# Shaping a minibinder for an ArsR-type protein

How does a binder grip a surface where acidic, basic and greasy side chains lie close together? Covering hydrocarbon releases water favorably, but a polar group stripped of water needs a new partner. That is the problem posed by this site on a bacterial HTH ArsR-type domain-containing protein.

Target sequence: MTIEQLAASDEQRVRIFKALADPTRLQIIRTLKGSRTELNCGEIGERCEASKSNASYHFRTLREAGLILVRKEAQTKYIQLHYETFDTYLPGFLDSL

Starting 90-residue minibinder: SRRRRRAMRRAIRELREALRALLRAGLITEEEVRELEEALSPRPSYNEAFYLIYLILRRLRRSRHPRAPELYRRLRRAMRRFIAAYQAQQ

Computed backbone of the complex, before any changes:
């Protein structure tokens, strides 16, 4: 692994750790992990008791860290865990949550 | 769009082919295939499908079966195409 590859990998790890260092974002991940249905941003915000003004920031932070996938359908955004990111950078983390 | 629907159909076909190979190798069960087929048809239940595929990939990574590394990579590639098709939908 080159020095450039190590720096890029560490930058991604830092982005992930910063995204996880928030109780609300951890609860968003728990909610997504436990859901049997596709959830939209509103449903997640309601279940996590996040204010609407903060919810967009939380989803953006998670998305930019590669921890969630977003699918837009009409006026609705649906959120999914990006399982590969957790498997690659945080093996076992989802099981412990 | 027509192009996006084709990409999703192709992705699901590749998933099915990867699952059949895993079944023939004895690396997944008939029940697991049935659960995933139910999640993919008639319309994909994306959260359930993603989770079921993730569980299979996680198990394959730990498997000592001689074909597990090859079939892991095949399923992972199919999963990535499925995710890309999912994200392209509007």
């Amino acid at each position: 692994m080159t020095i450039e590859q190590l720096a890029a990998s560490d930058e991604q790890r830092v982005r992930i750790f910063k995204a996880l260092a928030d109780p609300t974002r951890l609860q968003i991940i728990r909610t997504l992990k436990g859901s049997r249905t596709e959830l939209n941003c509103g449903e997640i915000g309601e279940r996590c008791e996040a204010s609407k003004s903060n919810a967009s920031y939380h989803f953006r932070t998670l998305r930019e860290a590669g921890l969630i996938l977003v699918r837009k359908e009409a006026q609705t955004k649906y959120i999914q865990l990006h399982y590969e990111t957790f498997d690659t950078y945080l093996p076992g983390f989802l099981d412990s949550l | 769009s027509r192009r996006r629907r084709r990409a999703m159909r192709r992705a699901i076909r590749e998933l099915r082919e990867a699952l059949r190979a895993l079944l023939r190798a004895g690396l997944i069960t008939e029940e697991e295939v049935r659960e995933l087929e139910e999640a993919l048809s008639p319309r994909p239940s994306y959260n359930e499908a993603f989770y079921l595929i993730y569980l299979i990939l996680r198990r394959l990574r730990r498997s000592r079966h001689p074909r597990a590394p090859e079939l892991y990579r095949r399923l992972r590639r199919a999963m990535r195409r499925f995710i890309a098709a999912y994200q392209a939908q509007q």

All structures here are computer models, and all binding effects are predicted from them rather than measured. Each round alters the parent, the best design so far. Target residues are labelled as such; all others are the binder's.

## 1. Ser45 to Ala

Does this loop serine need its hydroxyl?

Prediction: Alanine is tolerated, scoring about level with the parent, which stays. Ser45 only grazes target Arg36, and alanine makes no steady contact, so little seems to be at stake.

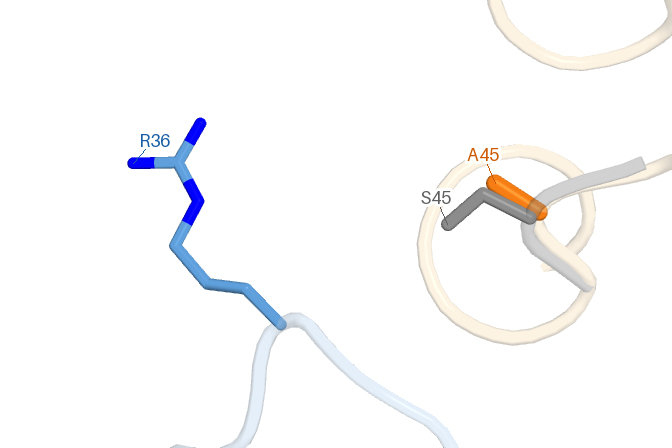
Ser45 to Ala beside target Arg36, with the old side chain gray, the new one orange and target residues blue. Dashes in these pictures mark polar contacts in a single prediction; the text counts only contacts that most of the models share.

## 2. Gln87 to Trp

What does a large aromatic ring do here on helix 4?

Prediction: Tryptophan scores below the parent. Glutamine skims target Leu69 and Val70, whereas tryptophan lies against target Leu69, Arg71 and Gln80. Neighboring Tyr86 loses its packing on target Gln80, suggesting that the rings compete for one surface.

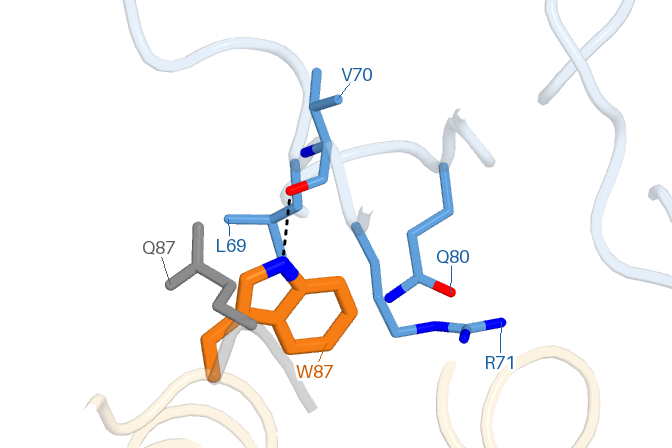
Gln87 to Trp with target Leu69, Val70, Arg71 and Gln80.

## 3. Phe50 to Tyr

What follows from adding a hydroxyl to this helix 3 ring?

Prediction: The result is a predicted loss. The ring still meets target Gln80 and Tyr83, adds target Leu69 and His82, and hydrogen-bonds to the backbone of target Tyr83 and Glu84. These contacts do not explain the loss; perhaps dehydrating the hydroxyl costs more than its bonds repay.

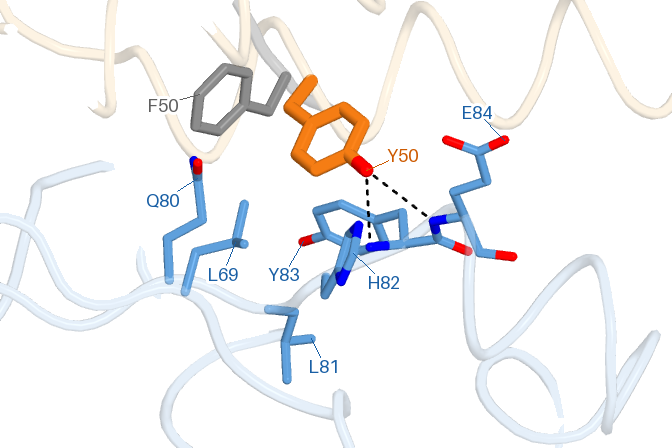
Phe50 to Tyr with target Leu69, Gln80, His82, Tyr83 and Glu84.

## 4. Arg58 to Gln

How does a neutral amide compare with a positive charge on helix 3?

Prediction: Predicted affinity is far higher, and this variant becomes the parent. A salt bridge to target Asp95 gives way to hydrogen bonds with target Asp87 and the backbone of target Gly92. Arg76 also gains bonds to target Glu84 and Asp87, and Tyr86 reaches target Leu69, so the benefit may be spread across the interface.

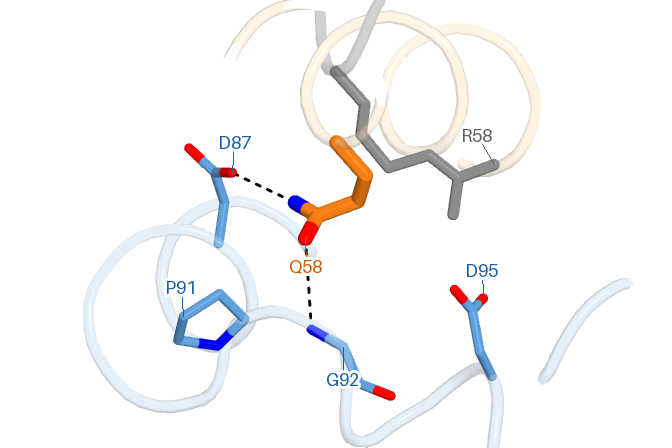
Arg58 to Gln with target Asp87, Pro91, Gly92 and Asp95.

## 5. Asn47 to Thr and Phe50 to Tyr

How does Tyr50 fare with threonine one helical turn away?

Prediction: The pair is computed to be unfavorable. Thr47 keeps asparagine's packing partners but lacks its hydrogen bond to the backbone of target Ser35. Tyr50 repeats its backbone bonds, while Tyr86 slips off target Leu69 and Gln80. Threonine's own effect is not isolated.

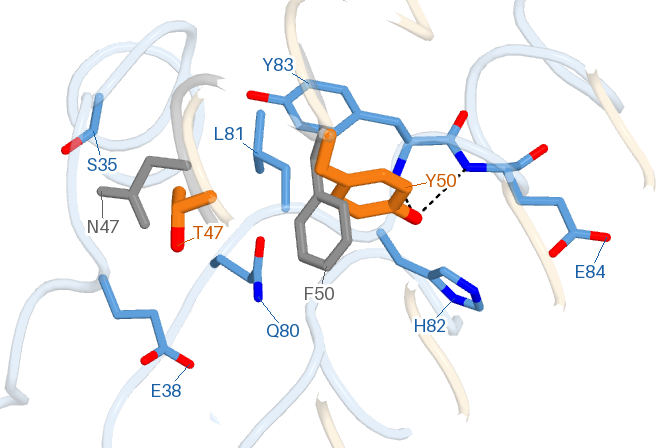
Asn47 to Thr and Phe50 to Tyr with target Ser35, Gln80, Tyr83 and Glu84.

## 6. Arg80 to Asn and Gln87 to Tyr

What if helix 4 carries one less charge and one more ring?

Prediction: This variant scores below the parent. Asn80 hydrogen-bonds to target Glu84 where arginine forms a salt bridge. Tyr87 spreads from target Leu69 onto target Val70, Arg71 and Gln80, but Ile83 and Tyr86 lose packing there. Either replacement could be responsible.

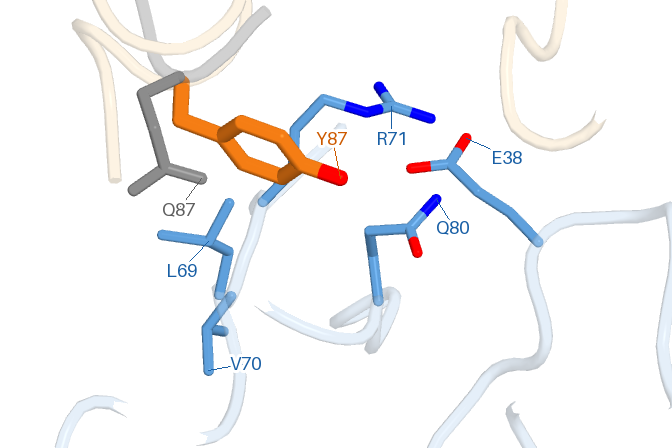
Gln87 to Tyr with target Leu69, Val70, Arg71 and Gln80.

## 7. Arg76 to Met and Gln87 to Met

How do flexible, nonpolar side chains suit these helix 4 positions?

Prediction: Together they are predicted to be damaging. Met76 touches target Glu84 and Asp87 but cannot reproduce arginine's salt bridges to them or its hydrogen bond to target Thr88. Met87 rests on target Leu69 as glutamine does, making position 76 the likelier, though unproven, cause.

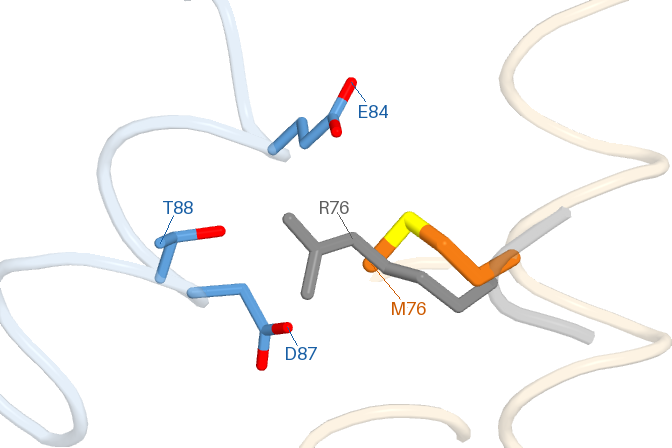
Arg76 to Met with target Glu84, Asp87 and Thr88.

## 8. Leu57 to Phe

What happens when a helix 3 leucine becomes aromatic?

Prediction: Predicted affinity is far lower. Leucine hardly reaches target Asp87, while phenylalanine presses against it. Tyr54 loses that contact, and Arg76 loses its packing and backbone hydrogen bond with target Glu84. The ring may crowd this acidic patch, outweighing new contacts from Glu35 and Ser45.

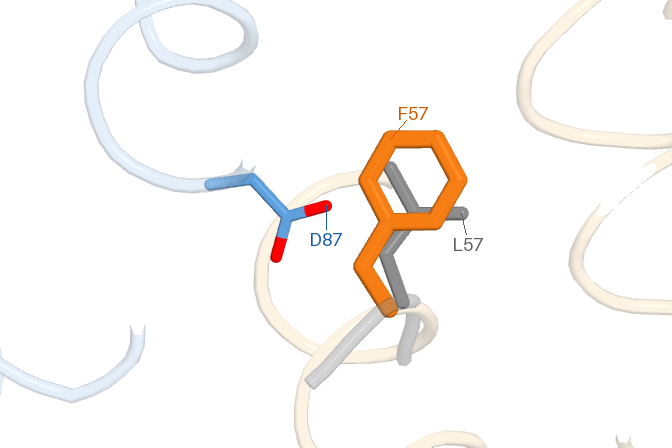
Leu57 to Phe with target Asp87.

## 9. Asn47 to Tyr and Gln87 to Trp

What if two interface amides both become rings?

Prediction: The predicted loss is large. In the parent, Asn47 nestles against target Ser35, Arg36, Thr37 and Gln80, and Gln87 against target Leu69. The variant cannot be placed reliably on the target, so crowding is only a guess.

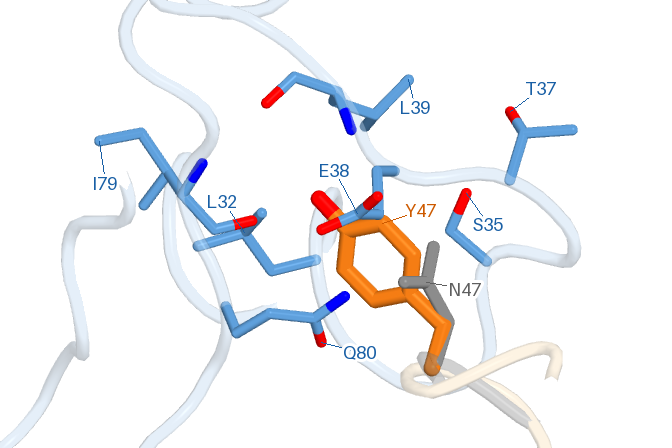
Asn47 to Tyr, overlaid on the parent's pose, with target Ser35, Thr37, Glu38 and Gln80.

## 10. Tyr54 to Asn and Tyr72 to Ser

And if two rings become small polar groups?

Prediction: The variant scores far below the parent. Tyr54 on helix 3 covers target Tyr83, Asp87 and Leu94, and Tyr72 on helix 4 hydrogen-bonds to target Asp87. Shorter side chains plausibly forfeit these contacts, but the modelled arrangement is too uncertain to tell.

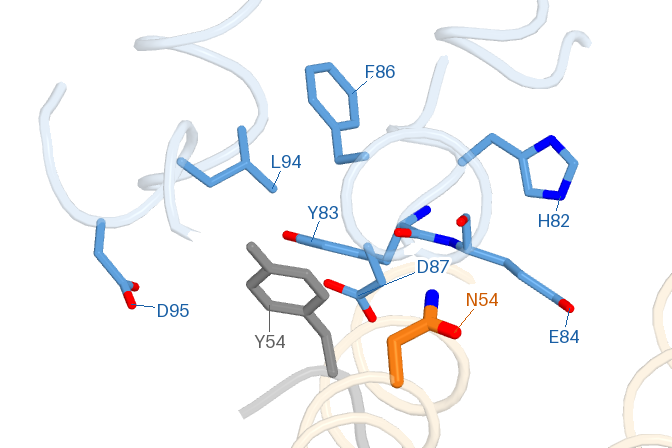
Tyr54 to Asn with target Tyr83, Asp87, Leu94 and Asp95.

## 11. Glu48 to Asp and Gln58 to Ile

How does helix 3 respond to a shorter acid and a branched hydrocarbon?

Prediction: The combination is computed to be strongly unfavorable. Asp48 preserves the salt bridge to target Arg36. Ile58 merely brushes target Asp95, and the missing glutamine hydrogen bonds to target Asp87 and Gly92 seem the likelier explanation.

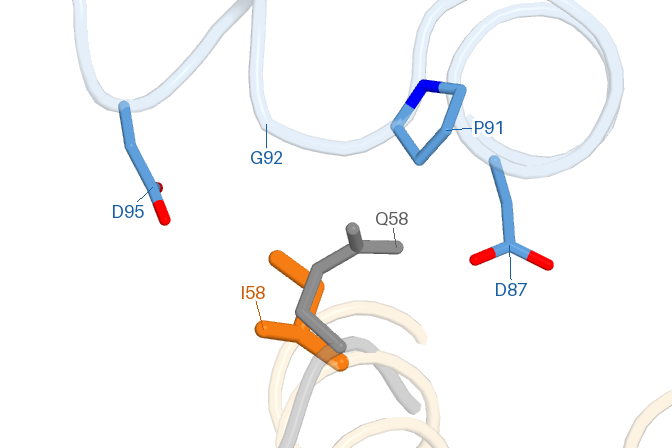
Gln58 to Ile with target Asp87, Pro91, Gly92 and Asp95.

## 12. Gln58 to Arg and Met79 to Arg

What comes of restoring Arg58 while adding an arginine to helix 4?

Prediction: The pair is predicted to be advantageous, and both enter the new parent. Arg58 again pairs with target Asp95. Where methionine simply leans on target Glu84, Arg79 forms salt bridges to target Glu84 and Asp87 and lies against target Tyr83. Tyr72 and Arg76 give up their bonds to target Asp87.

This design differs from the start only at position 79 and scores far above it, which isolates the benefit of Arg79. Its long, positively charged side chain appears well matched to the two acids.

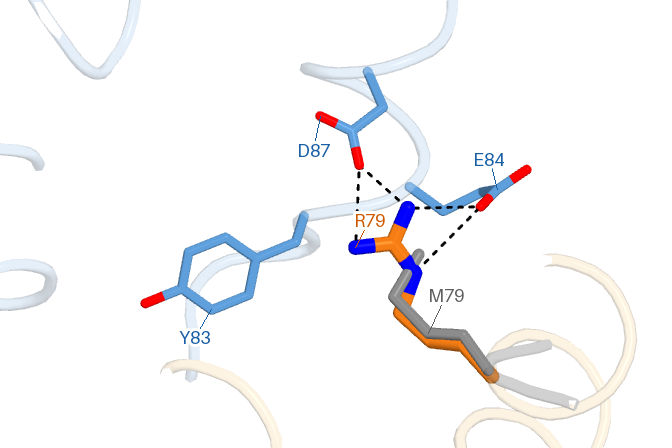
Met79 to Arg with target Tyr83, Glu84 and Asp87.

## 13. Tyr51 to Glu

Can an acid stand in for this helix 3 tyrosine?

Prediction: Glutamate is predicted to be tolerated, and the parent stays. Tyrosine packs against target Lys33 and Tyr83, while glutamate scarcely meets the latter. That packing apparently contributes little on balance.

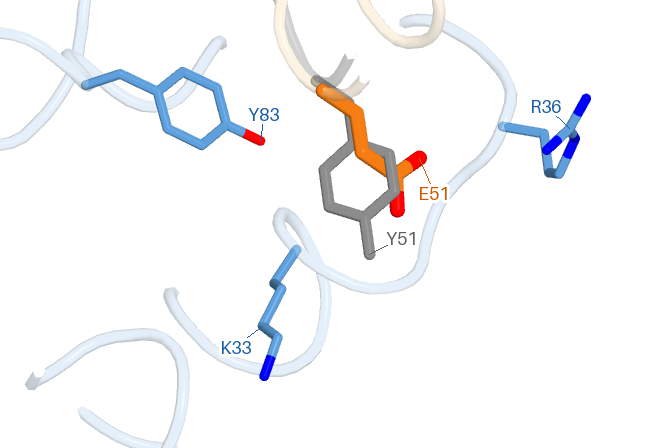
Tyr51 to Glu with target Lys33, Arg36 and Tyr83.

## 14. Tyr54 to Asn and Gln90 to Arg

How does Asn54 fare alongside an arginine at the chain's end?

Prediction: Predicted affinity is much lower. Asn54 still touches target Tyr83 but lacks tyrosine's contact with target Leu94 and hydrogen bond to target Asp95. Phe50 also parts from target Tyr83. Residue 90 only skims the target in either form, so suspicion again falls on removing Tyr54.

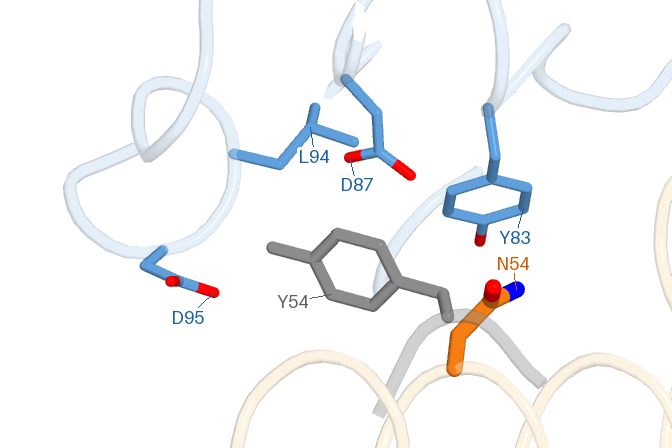
Tyr54 to Asn with target Tyr83, Asp87, Leu94 and Asp95.

## 15. Ser45 to Leu

Does a larger hydrophobic residue in the loop make a difference?

Prediction: Predicted affinity is essentially unchanged, and the parent keeps serine. Neither side chain holds a lasting target contact, consistent with the neutral result for alanine.

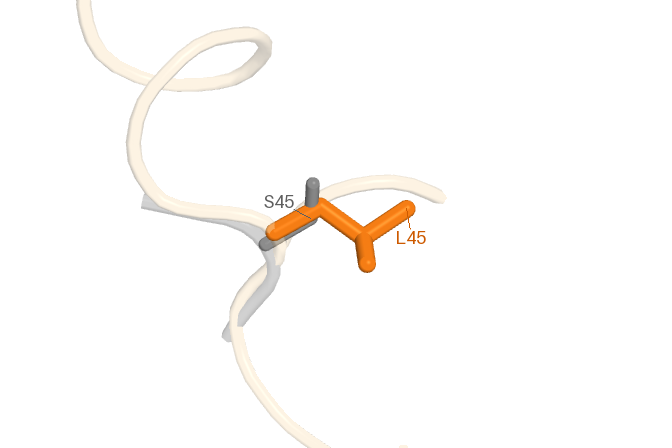
Ser45 to Leu, with no target residue near enough to draw.

## 16. Ile83 to Asn

What does a polar side chain of similar size do at this helix 4 position?

Prediction: Asparagine is predicted to be severely damaging. Packing on target Leu69 is exchanged for a hydrogen bond to target His82, and Arg79 loses contact with target Tyr83. The new bond probably cannot repay the lost hydrophobic burial.

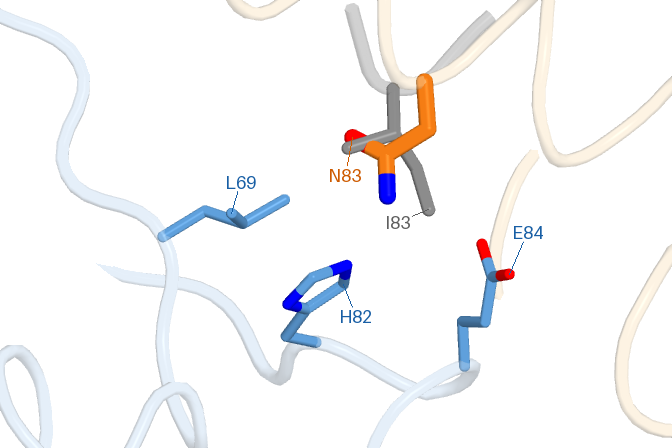
Ile83 to Asn with target Leu69, His82 and Glu84.

## What the target asks of a binder

The best design comes from round 12. Its only net replacement is Met79 to Arg, and its predicted affinity is far higher than that of the start.

Final sequence: SRRRRRAMRRAIRELREALRALLRAGLITEEEVRELEEALSPRPSYNEAFYLIYLILRRLRRSRHPRAPELYRRLRRARRRFIAAYQAQQ

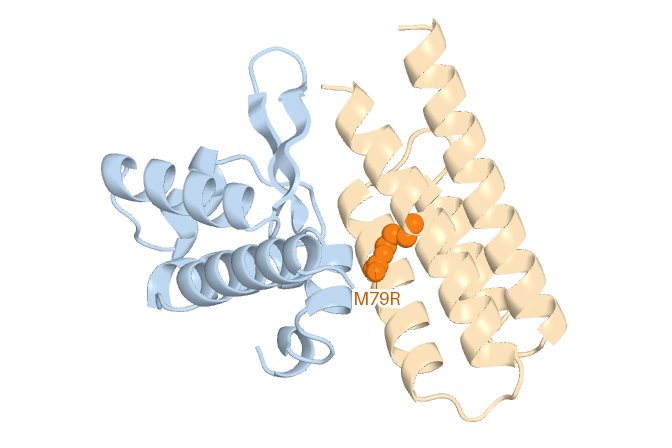
The final complex, with the target pale blue, the binder pale orange and the Met79 to Arg replacement as orange spheres.

The predictions favor arginines facing target Glu84 and Asp87, most clearly at binder position 79 and, judging from paired replacements, at 76 and 80. They also favor hydrophobic Ile83 against target Leu69, Phe50 against target Gln80 and Tyr83, and probably Tyr54 across target Tyr83 and Leu94. Position 58 appears to need a hydrogen-bonding side chain: glutamine scores above arginine alongside Met79 but is untested with Arg79. Positions 45 and 51 accept the replacements tried.

The predictions disfavor a hydroxyl on Phe50, phenylalanine at 57, asparagine at 83 and large rings at 87, where added contacts seem to come at the expense of Tyr86.